Nanobody substitutions against a DUF3368 domain-containing protein

The target was a DUF3368 domain-containing protein from a Methanomicrobiales archaeon.

Target sequence: MFVIDADILSIFAKSDNLTLLRELFGNNAVMTPAIFQEITAPIDYGYEYPYTIIQTIKTVQMNEDAMVFYHEISQNKKLGRGECEAIAYCLNTSSTFITNDRKAREVASEYGITVISLPALLKVIIKRNIRTREEVKKILDKMKTSDNYTINPAVEREIFQ

Starting nanobody, numbered sequentially along the chain: QVKLQESGGGLVQPGGSLRLSCASSVPISSLLSTGWYRQAPGKQRELVAGIFFKGITRYADSVKGRFTISRDDAKNTVFLQMNSLTTEDTAVYYCNAVKQTPEYGDDYWGQGTQVTVSS

Predicted structure:
């Protein structure tokens, strides 16, 4: 399974690129209940992009063992509920965590969880001919305008290396 | 960091088979992606086959049905099985990997192994 954090789900939805996540991961792209709550909160303010996320990405359940991990992580780490729940699910199921939050990736890595950042995801998309270099440049530009995504220029250059 | 070493290249007749190996200095389970590229004389390097995100595979159209990429996590090795070879497959074959750094994906290349298809 690939647990996709709210920040990744939102940036792909706002840039009209959720189908790329389906192309990459198929039915193995999932979110946790807390991530579901995070991505649906904008519905109360009239935003419609969260409906596309719900239609595209399955929500999984937390079992008893995953909840034990959740409580330990939430007590000992300064992370949001969605991030703690995602790390706990990944630890319990040996799943991969996809998030653009560096602190969440650092914590997940301390538990031995495989992590993917947005820049690394985009690089693999290019390297494996899922999209062309030009197509990914356009996707990235749209992410910057539609979600106010900011990226260090050196990190951006590494996407296209 | 990540060292990749190819082996298994050589001279083969058309219609023959070869199996390339790429040994990794780190567990391949720690890599986001591994793959094979090739470069023929006077041509650009092109993707042949890749494994990414725990087992998703991609093939160039020119090799579909003839080539198979696979991995053995216990041996830290990625393989390319090449069947029904033609002279158009003559190239240097390179192993590539992408690894997550704290901020981005860094990529690594092997030195290459020569495959020559000639009668």
């Amino acid at each position: 399974m690939f647990v996709i954090d709210a920040d990744i789900l939102s940036i792909f939805a706002k840039s009209d690129n959720l189908t790329l996540l389906r192309e990459l991961f198929g039915n193995n792209a999932v979110m946790t209940p807390a991530i579901f709550q995070e991505i649906t909160a904008p519905i109360d303010y009239g935003y419609e992009y969260p409906y596309t996320i719900i239609q595209t990405i399955k929500t999984v359940q937390m079992n008893e063992d995953a909840m034990v991990f959740y409580h330990e992580i939430s007590q000992n780490k300064k992370l949001g509920r969605g991030e703690c729940e995602a790390i706990a699910y990944c630890l319990n199921t040996s799943s991969t965590f996809i998030t653009n939050d560096r602190k969440a990736r650092e914590v997940a890595s301390e538990y031995g969880i495989t992590v993917i950042s947005l820049p690394a995801l985009l690089k693999v998309i290019i390297k494996r001919n899922i999209r062309t270099r030009e197509e990914v440049k356009k996707i990235l530009d749209k992410m910057k305008t539609s979600d106010n995504y900011t990226i260090n220029p050196a990190v951006e250059r590494e996407i296209f290396q | 960091q990540v060292k990749l070493q190819e082996s298994g290249g050589g001279l083969v007749q058309p219609g023959g088979s070869l199996r390339l190996s790429c040994a990794s200095s780190v567990p391949i389970s720690s890599l986001l992606s591994t793959g094979w590229y090739r470069q023929a004389p006077g041509k650009q390097r092109e993707l042949v086959a890749g494994i990414f995100f725990k087992g998703i595979t991609r093939y160039a159209d020119s090799v579909k049905g003839r080539f198979t990429i696979s991995r053995d996590d216990a041996k830290n090795t990625v393989f390319l099985q090449m069947n029904s070879l033609t002279t158009e497959d003559t190239a240097v074959y390179y192993c590539n990997a992408v690894k997550q750094t704290p901020e981005y994906g860094d990529d690594y290349w092997g030195q290459g192994t020569q495959v020559t298809v000639s009668s």

All structures and binding outcomes here are computed predictions, with no affinity measurements behind them.

Trial 1. The nanobody's tyrosine 104, a CDR3 residue resting against target Val155 and Glu158, was changed to glycine. The variant was a poorer predicted binder than the starting design. Glycine only grazed the target, and neighboring Glu103 lost its hydrogen bond to target Ser117. Removing the ring probably cost both buried surface and loop support.

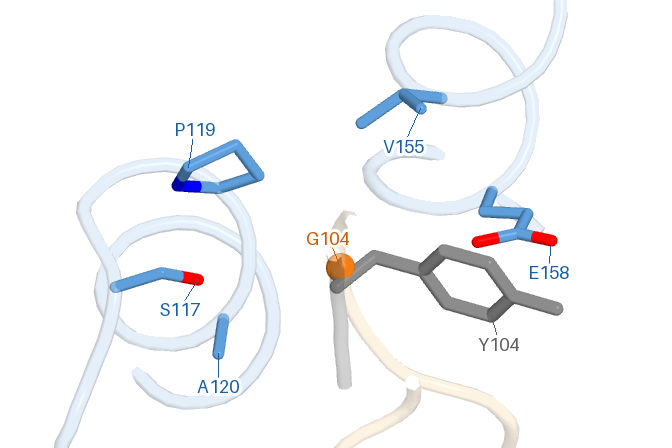
Tyrosine 104 to glycine near target Val155 and Glu158, with the old side chain in gray, the new residue in orange and target residues in blue. The close-ups each come from a single predicted structure, whose polar contacts are dashed; some don't hold up in repeat predictions, and the text doesn't count them.

Trial 2. Valine 98 in CDR3, which touched target Val124, went to leucine. This was predicted to destabilize the complex greatly. Leucine additionally reached target Lys127, but the binder's Ser33 and Gln100 lost packing contacts, suggesting that its shape disturbed its neighbors.

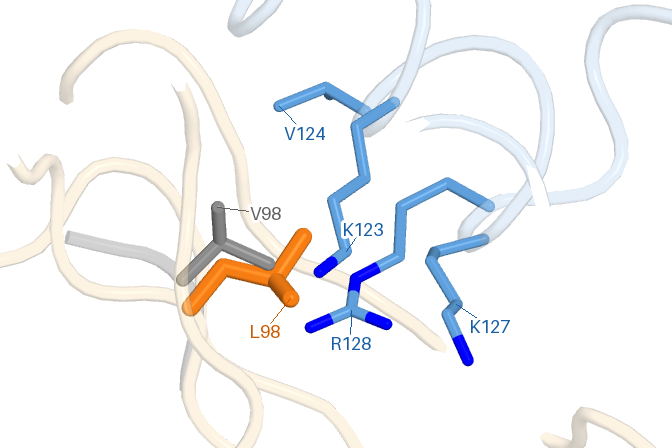
Valine 98 to leucine, beside target Lys123, Val124, Lys127 and Arg128.

Trial 3. The substitution was lysine 99 to glycine, at a CDR3 position with no lasting target contact. A poorer predicted binder resulted. Glycine made no contact either, while adjacent Gln100 lost its hold on target Ile116 and Ser117. Added backbone flexibility may have loosened the loop.

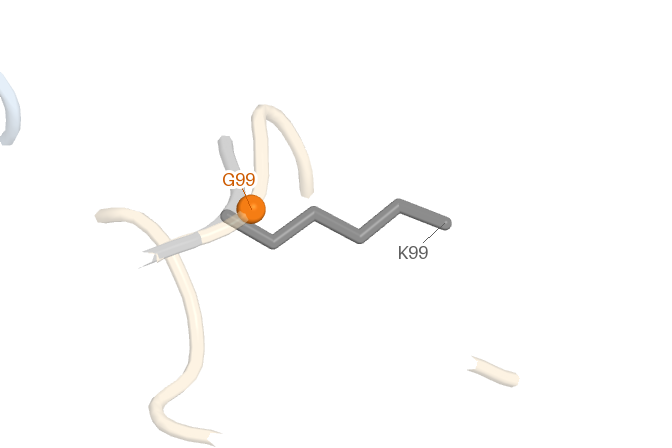
Lysine 99 to glycine, with no target residue near enough to draw.

Trial 4. Phenylalanine 53 in CDR2 sat among target Phe2, Phe25, Ile116, Leu121 and Val124, and was changed to asparagine. The variant was a far poorer predicted binder. It could not be placed reliably on the target, plausibly because a short polar amide suits this hydrophobic patch badly.

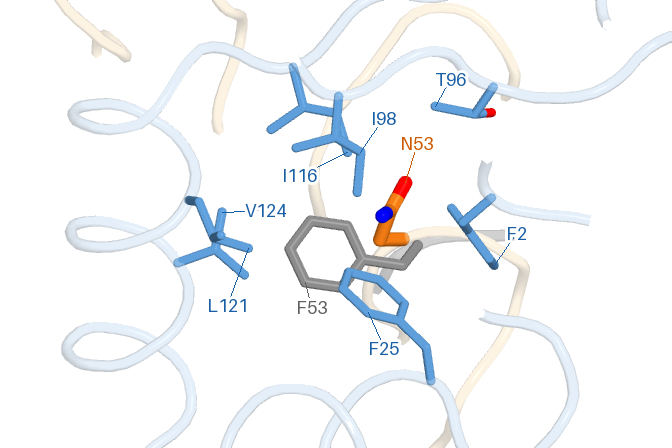
Phenylalanine 53 to asparagine, overlaid on the earlier pose near target Phe2, Phe25, Ile116, Leu121 and Val124.

Trial 5. Two CDR3 substitutions came together: proline 102 to serine and glycine 105 to alanine. The old residues made backbone hydrogen bonds to target Arg105 and Lys123, respectively. The pair was predicted to destabilize the complex. Both bonds survived, and alanine added contact with target Ala120. Losing proline's rigidity could have mattered, but the two effects were not separated.

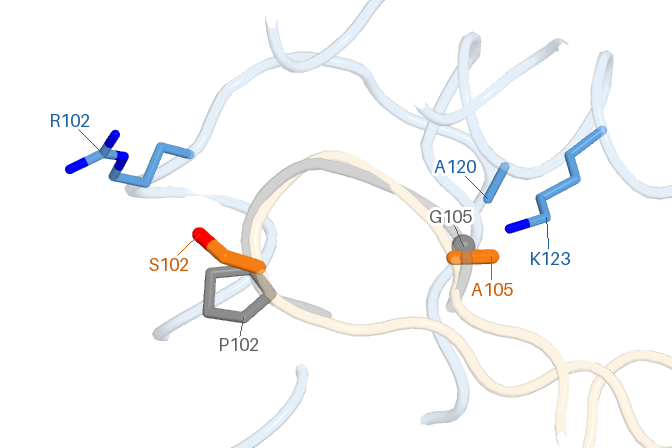
Proline 102 to serine and glycine 105 to alanine, with target Arg102, Ala120 and Lys123.

Trial 6. Valine 98, lying against target Val124, was changed to isoleucine. This gave a better predicted binder, which replaced the start as the best design so far. Isoleucine touched target Lys123, Val124 and Lys127. Unlike leucine, it keeps valine's branch next to the backbone, which probably let it add surface while preserving the local shape.

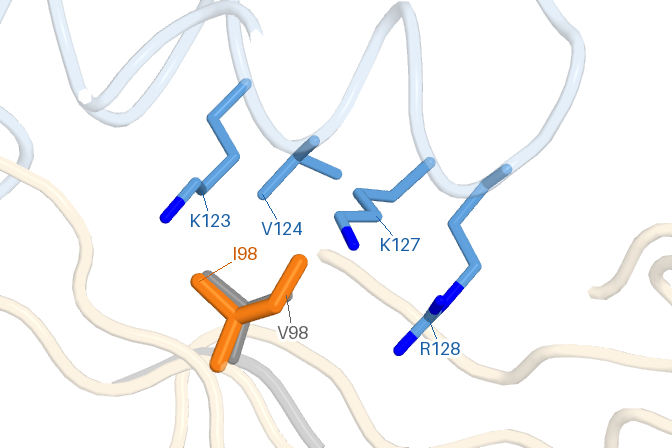
Valine 98 to isoleucine, beside target Lys123, Val124, Lys127 and Arg128.

Trial 7. Serine 33 in CDR1, which contacted target Val124 and hydrogen-bonded to Arg128, went to glutamate. The substitution was predicted to destabilize the complex severely. No dependable binding arrangement emerged. An acid beside arginine sounds attractive, but a larger, charged group may be hard to bury here.

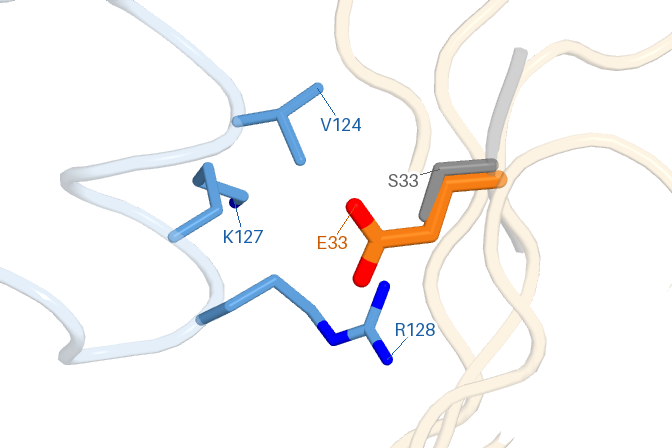
Serine 33 to glutamate, near target Val124, Lys127 and Arg128.

Trial 8. Glycine 105, whose backbone bonded to target Lys123, was changed to serine. The result was a poorer predicted binder than the best design so far. Serine kept the bond and touched target Ala120, but the binder's Glu103 lost its salt bridge to target Arg102. Accommodating the hydroxyl may have shifted the loop.

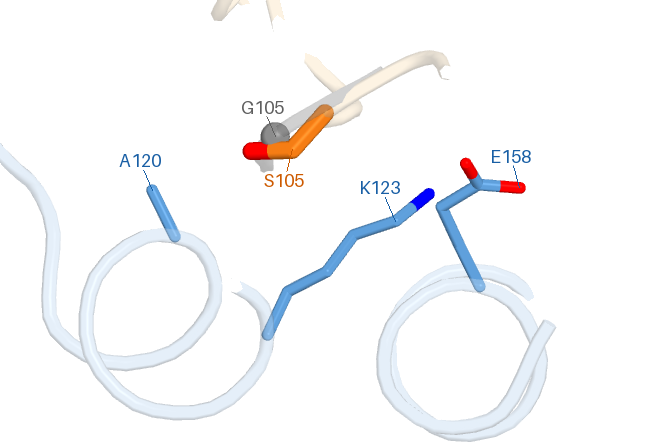
Glycine 105 to serine, with target Ala120, Lys123 and Glu158.

Trial 9. Phenylalanine 53, in the hydrophobic patch around target Phe2, Phe25 and Ile116, went to methionine. This was predicted to stabilize the complex and was carried forward alongside Ile98. Methionine itself retained only the Phe2 contact. However, the binder's Phe52 traded target Arg128 and Ile130 for Leu24 and Phe25, and its Leu32 reached target Ala120. A flexible, still nonpolar side chain perhaps let these neighbors settle better.

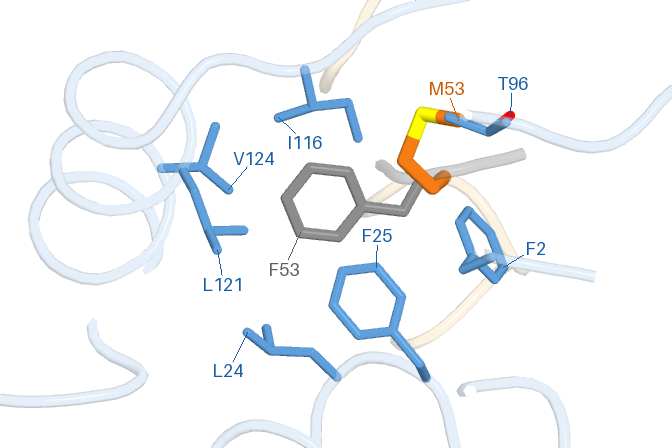
Phenylalanine 53 to methionine, among target Phe2, Leu24, Phe25, Ile116 and Val124.

Trial 10. Glycine 105 to serine was tried with Met53 now present, the glycine still bonding to target Lys123 through its backbone. The variant was a much poorer predicted binder. Serine again kept that bond and met target Ala120, while the binder's Gln100 lost packing against target Val115 and Ile116. Both serine variants rearranged nearby CDR3 contacts, suggesting an awkward fit for the hydroxyl.

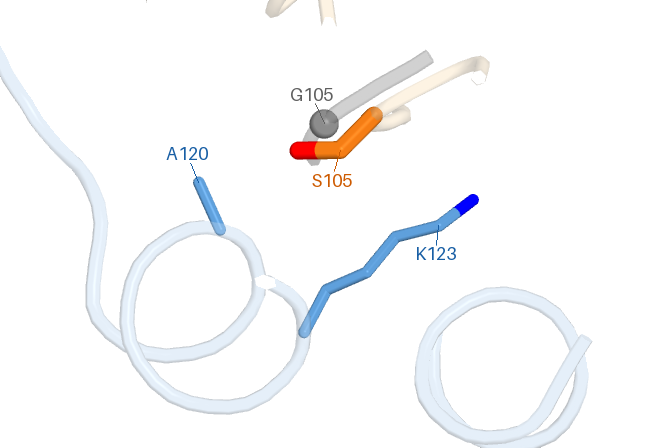
Glycine 105 to serine, next to target Ala120 and Lys123.

Trial 11. Tyrosine 104, still against target Val155 and Glu158, was changed to glycine in the best design so far. This was predicted to destabilize the complex substantially. Only glancing contacts with target Ser117, Pro119 and Ala120 remained at this position. As in trial 1, the ring apparently supplied packing that the rest of the loop could not replace.

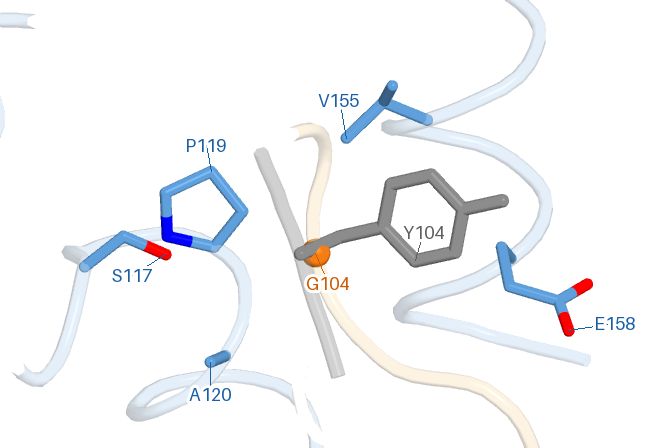
Tyrosine 104 to glycine, with target Ser117, Pro119, Ala120, Val155 and Glu158.

Trial 12. Lysine 54 to alanine in CDR2 was combined with glycine 105 to alanine. The lysine had no persistent target contact by this point, and the glycine's backbone bonded to target Lys123. Together they made a better predicted binder, and both were kept. Ala54 met target Phe2 and Phe25, while Ala105 retained the bond and touched target Ala120. Methyl groups plausibly suited these nonpolar surfaces, but neither substitution was tested alone, and Ala105 had also been in the unfavorable pair of trial 5.

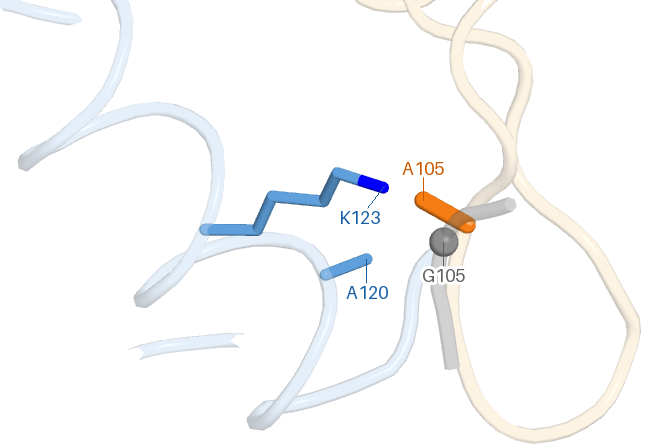
Glycine 105 to alanine, beside target Ala120 and Lys123.

Trial 13. Arginine 58 in CDR2, which touched target Ile130 and hydrogen-bonded to the backbone of Asn129, went to lysine. Predicted binding was essentially unchanged, so arginine stayed. Lysine kept the Ile130 contact without the hydrogen bond, implying that the bond contributed little.

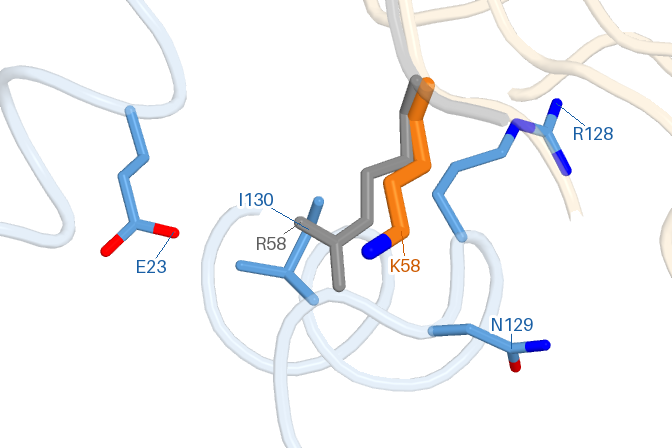
Arginine 58 to lysine, near target Glu23, Arg128, Asn129 and Ile130.

Trial 14. Glutamine 100 in CDR3, resting on target Ile116, was changed to phenylalanine. That made the nanobody a poorer predicted binder. The ring touched target Thr114 and Ile116, while the binder's Tyr104 exchanged its hydrogen bond to target Glu158 for one to the Ile159 backbone. These contacts did not clearly explain the decline.

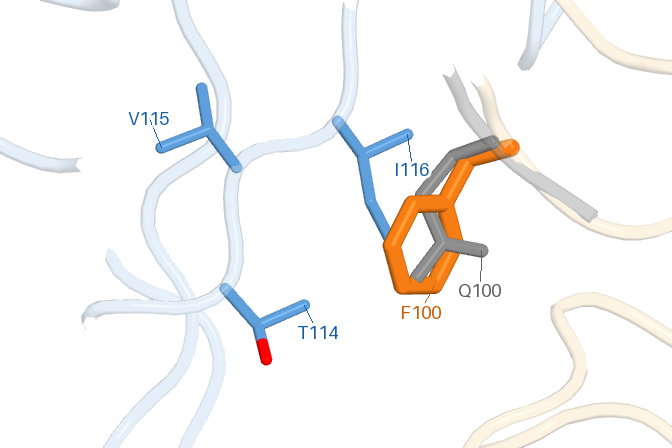
Glutamine 100 to phenylalanine, with target Thr114, Val115 and Ile116.

Trial 15. Serine 33 to aspartate was paired with glycine 35 to phenylalanine, both in CDR1. The serine hydrogen-bonded to target Arg128, which the glycine only brushed. The combination was predicted to destabilize the complex greatly. Asp33 formed a salt bridge with Arg128, and Phe35 pressed against target Lys127 and Arg128. Yet the binder's Tyr37 lost its bond to that arginine, and Leu32 lost target Ala120 and Val124. Crowding seemed likely, though neither substitution could be singled out.

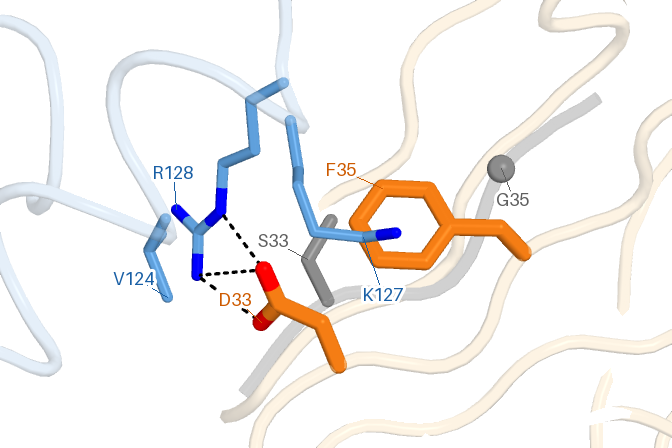
Serine 33 to aspartate and glycine 35 to phenylalanine, near target Val124, Lys127 and Arg128.

Trial 16. Leucine 32 to histidine in CDR1 came with glycine 50 to leucine in CDR2. Leu32 lay against target Ile116, Ala120 and Val124, and Gly50 just skimmed target Arg128. The outcome was a far poorer predicted binder. Its position on the target was unresolved. A polar ring on a hydrophobic surface, added bulk near Arg128, or both could have been responsible.

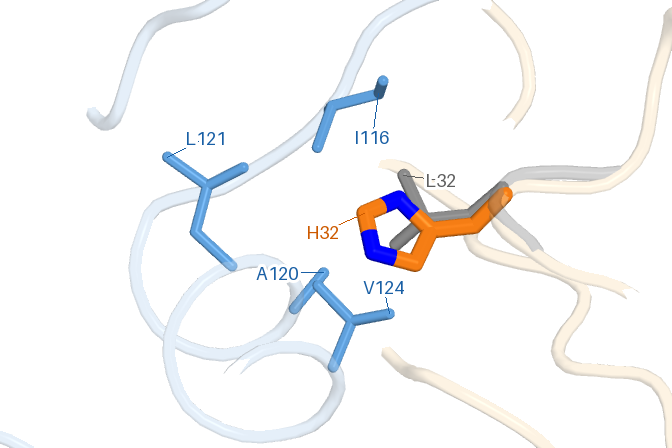
Leucine 32 to histidine, overlaid on the earlier pose beside target Ile116, Ala120, Leu121 and Val124.

The best design overall came from trial 12, carrying phenylalanine 53 to methionine, lysine 54 to alanine, valine 98 to isoleucine and glycine 105 to alanine. It was a far better predicted binder than the start, with a confidently modelled interface.

Final sequence: QVKLQESGGGLVQPGGSLRLSCASSVPISSLLSTGWYRQAPGKQRELVAGIFMAGITRYADSVKGRFTISRDDAKNTVFLQMNSLTTEDTAVYYCNAIKQTPEYADDYWGQGTQVTVSS

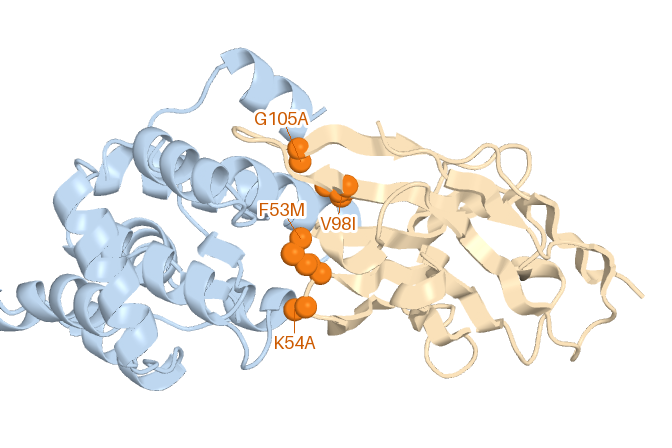
The whole final complex, with the target in pale blue, the nanobody in pale orange and side chains that differ from the start as orange spheres.

The predictions favored nonpolar coverage of target Phe2, Phe25, Ile116, Ala120 and Val124, supplied by the binder's Leu32, Phe52, Met53, Ala54 and Ile98. Shape mattered too: position 53 preferred flexible methionine, and position 98 preferred isoleucine, with leucine much worse than valine. Target Arg128 was best met by neutral hydrogen-bonding partners, the binder's Ser33, Tyr37 and Asn96, with glycines left at 35 and 50.

In CDR3, the predictions favored Tyr104 against target Val155 and Glu158, and glycine or alanine at 105, while Asp107 retained salt bridges to target Lys123 and Lys127. Position 58 tolerated either arginine or lysine. They argued against glycine at 99 or 104, serine at 105, phenylalanine at 100, asparagine at 53, and acidic or bulky additions around target Arg128, even when those created new contacts.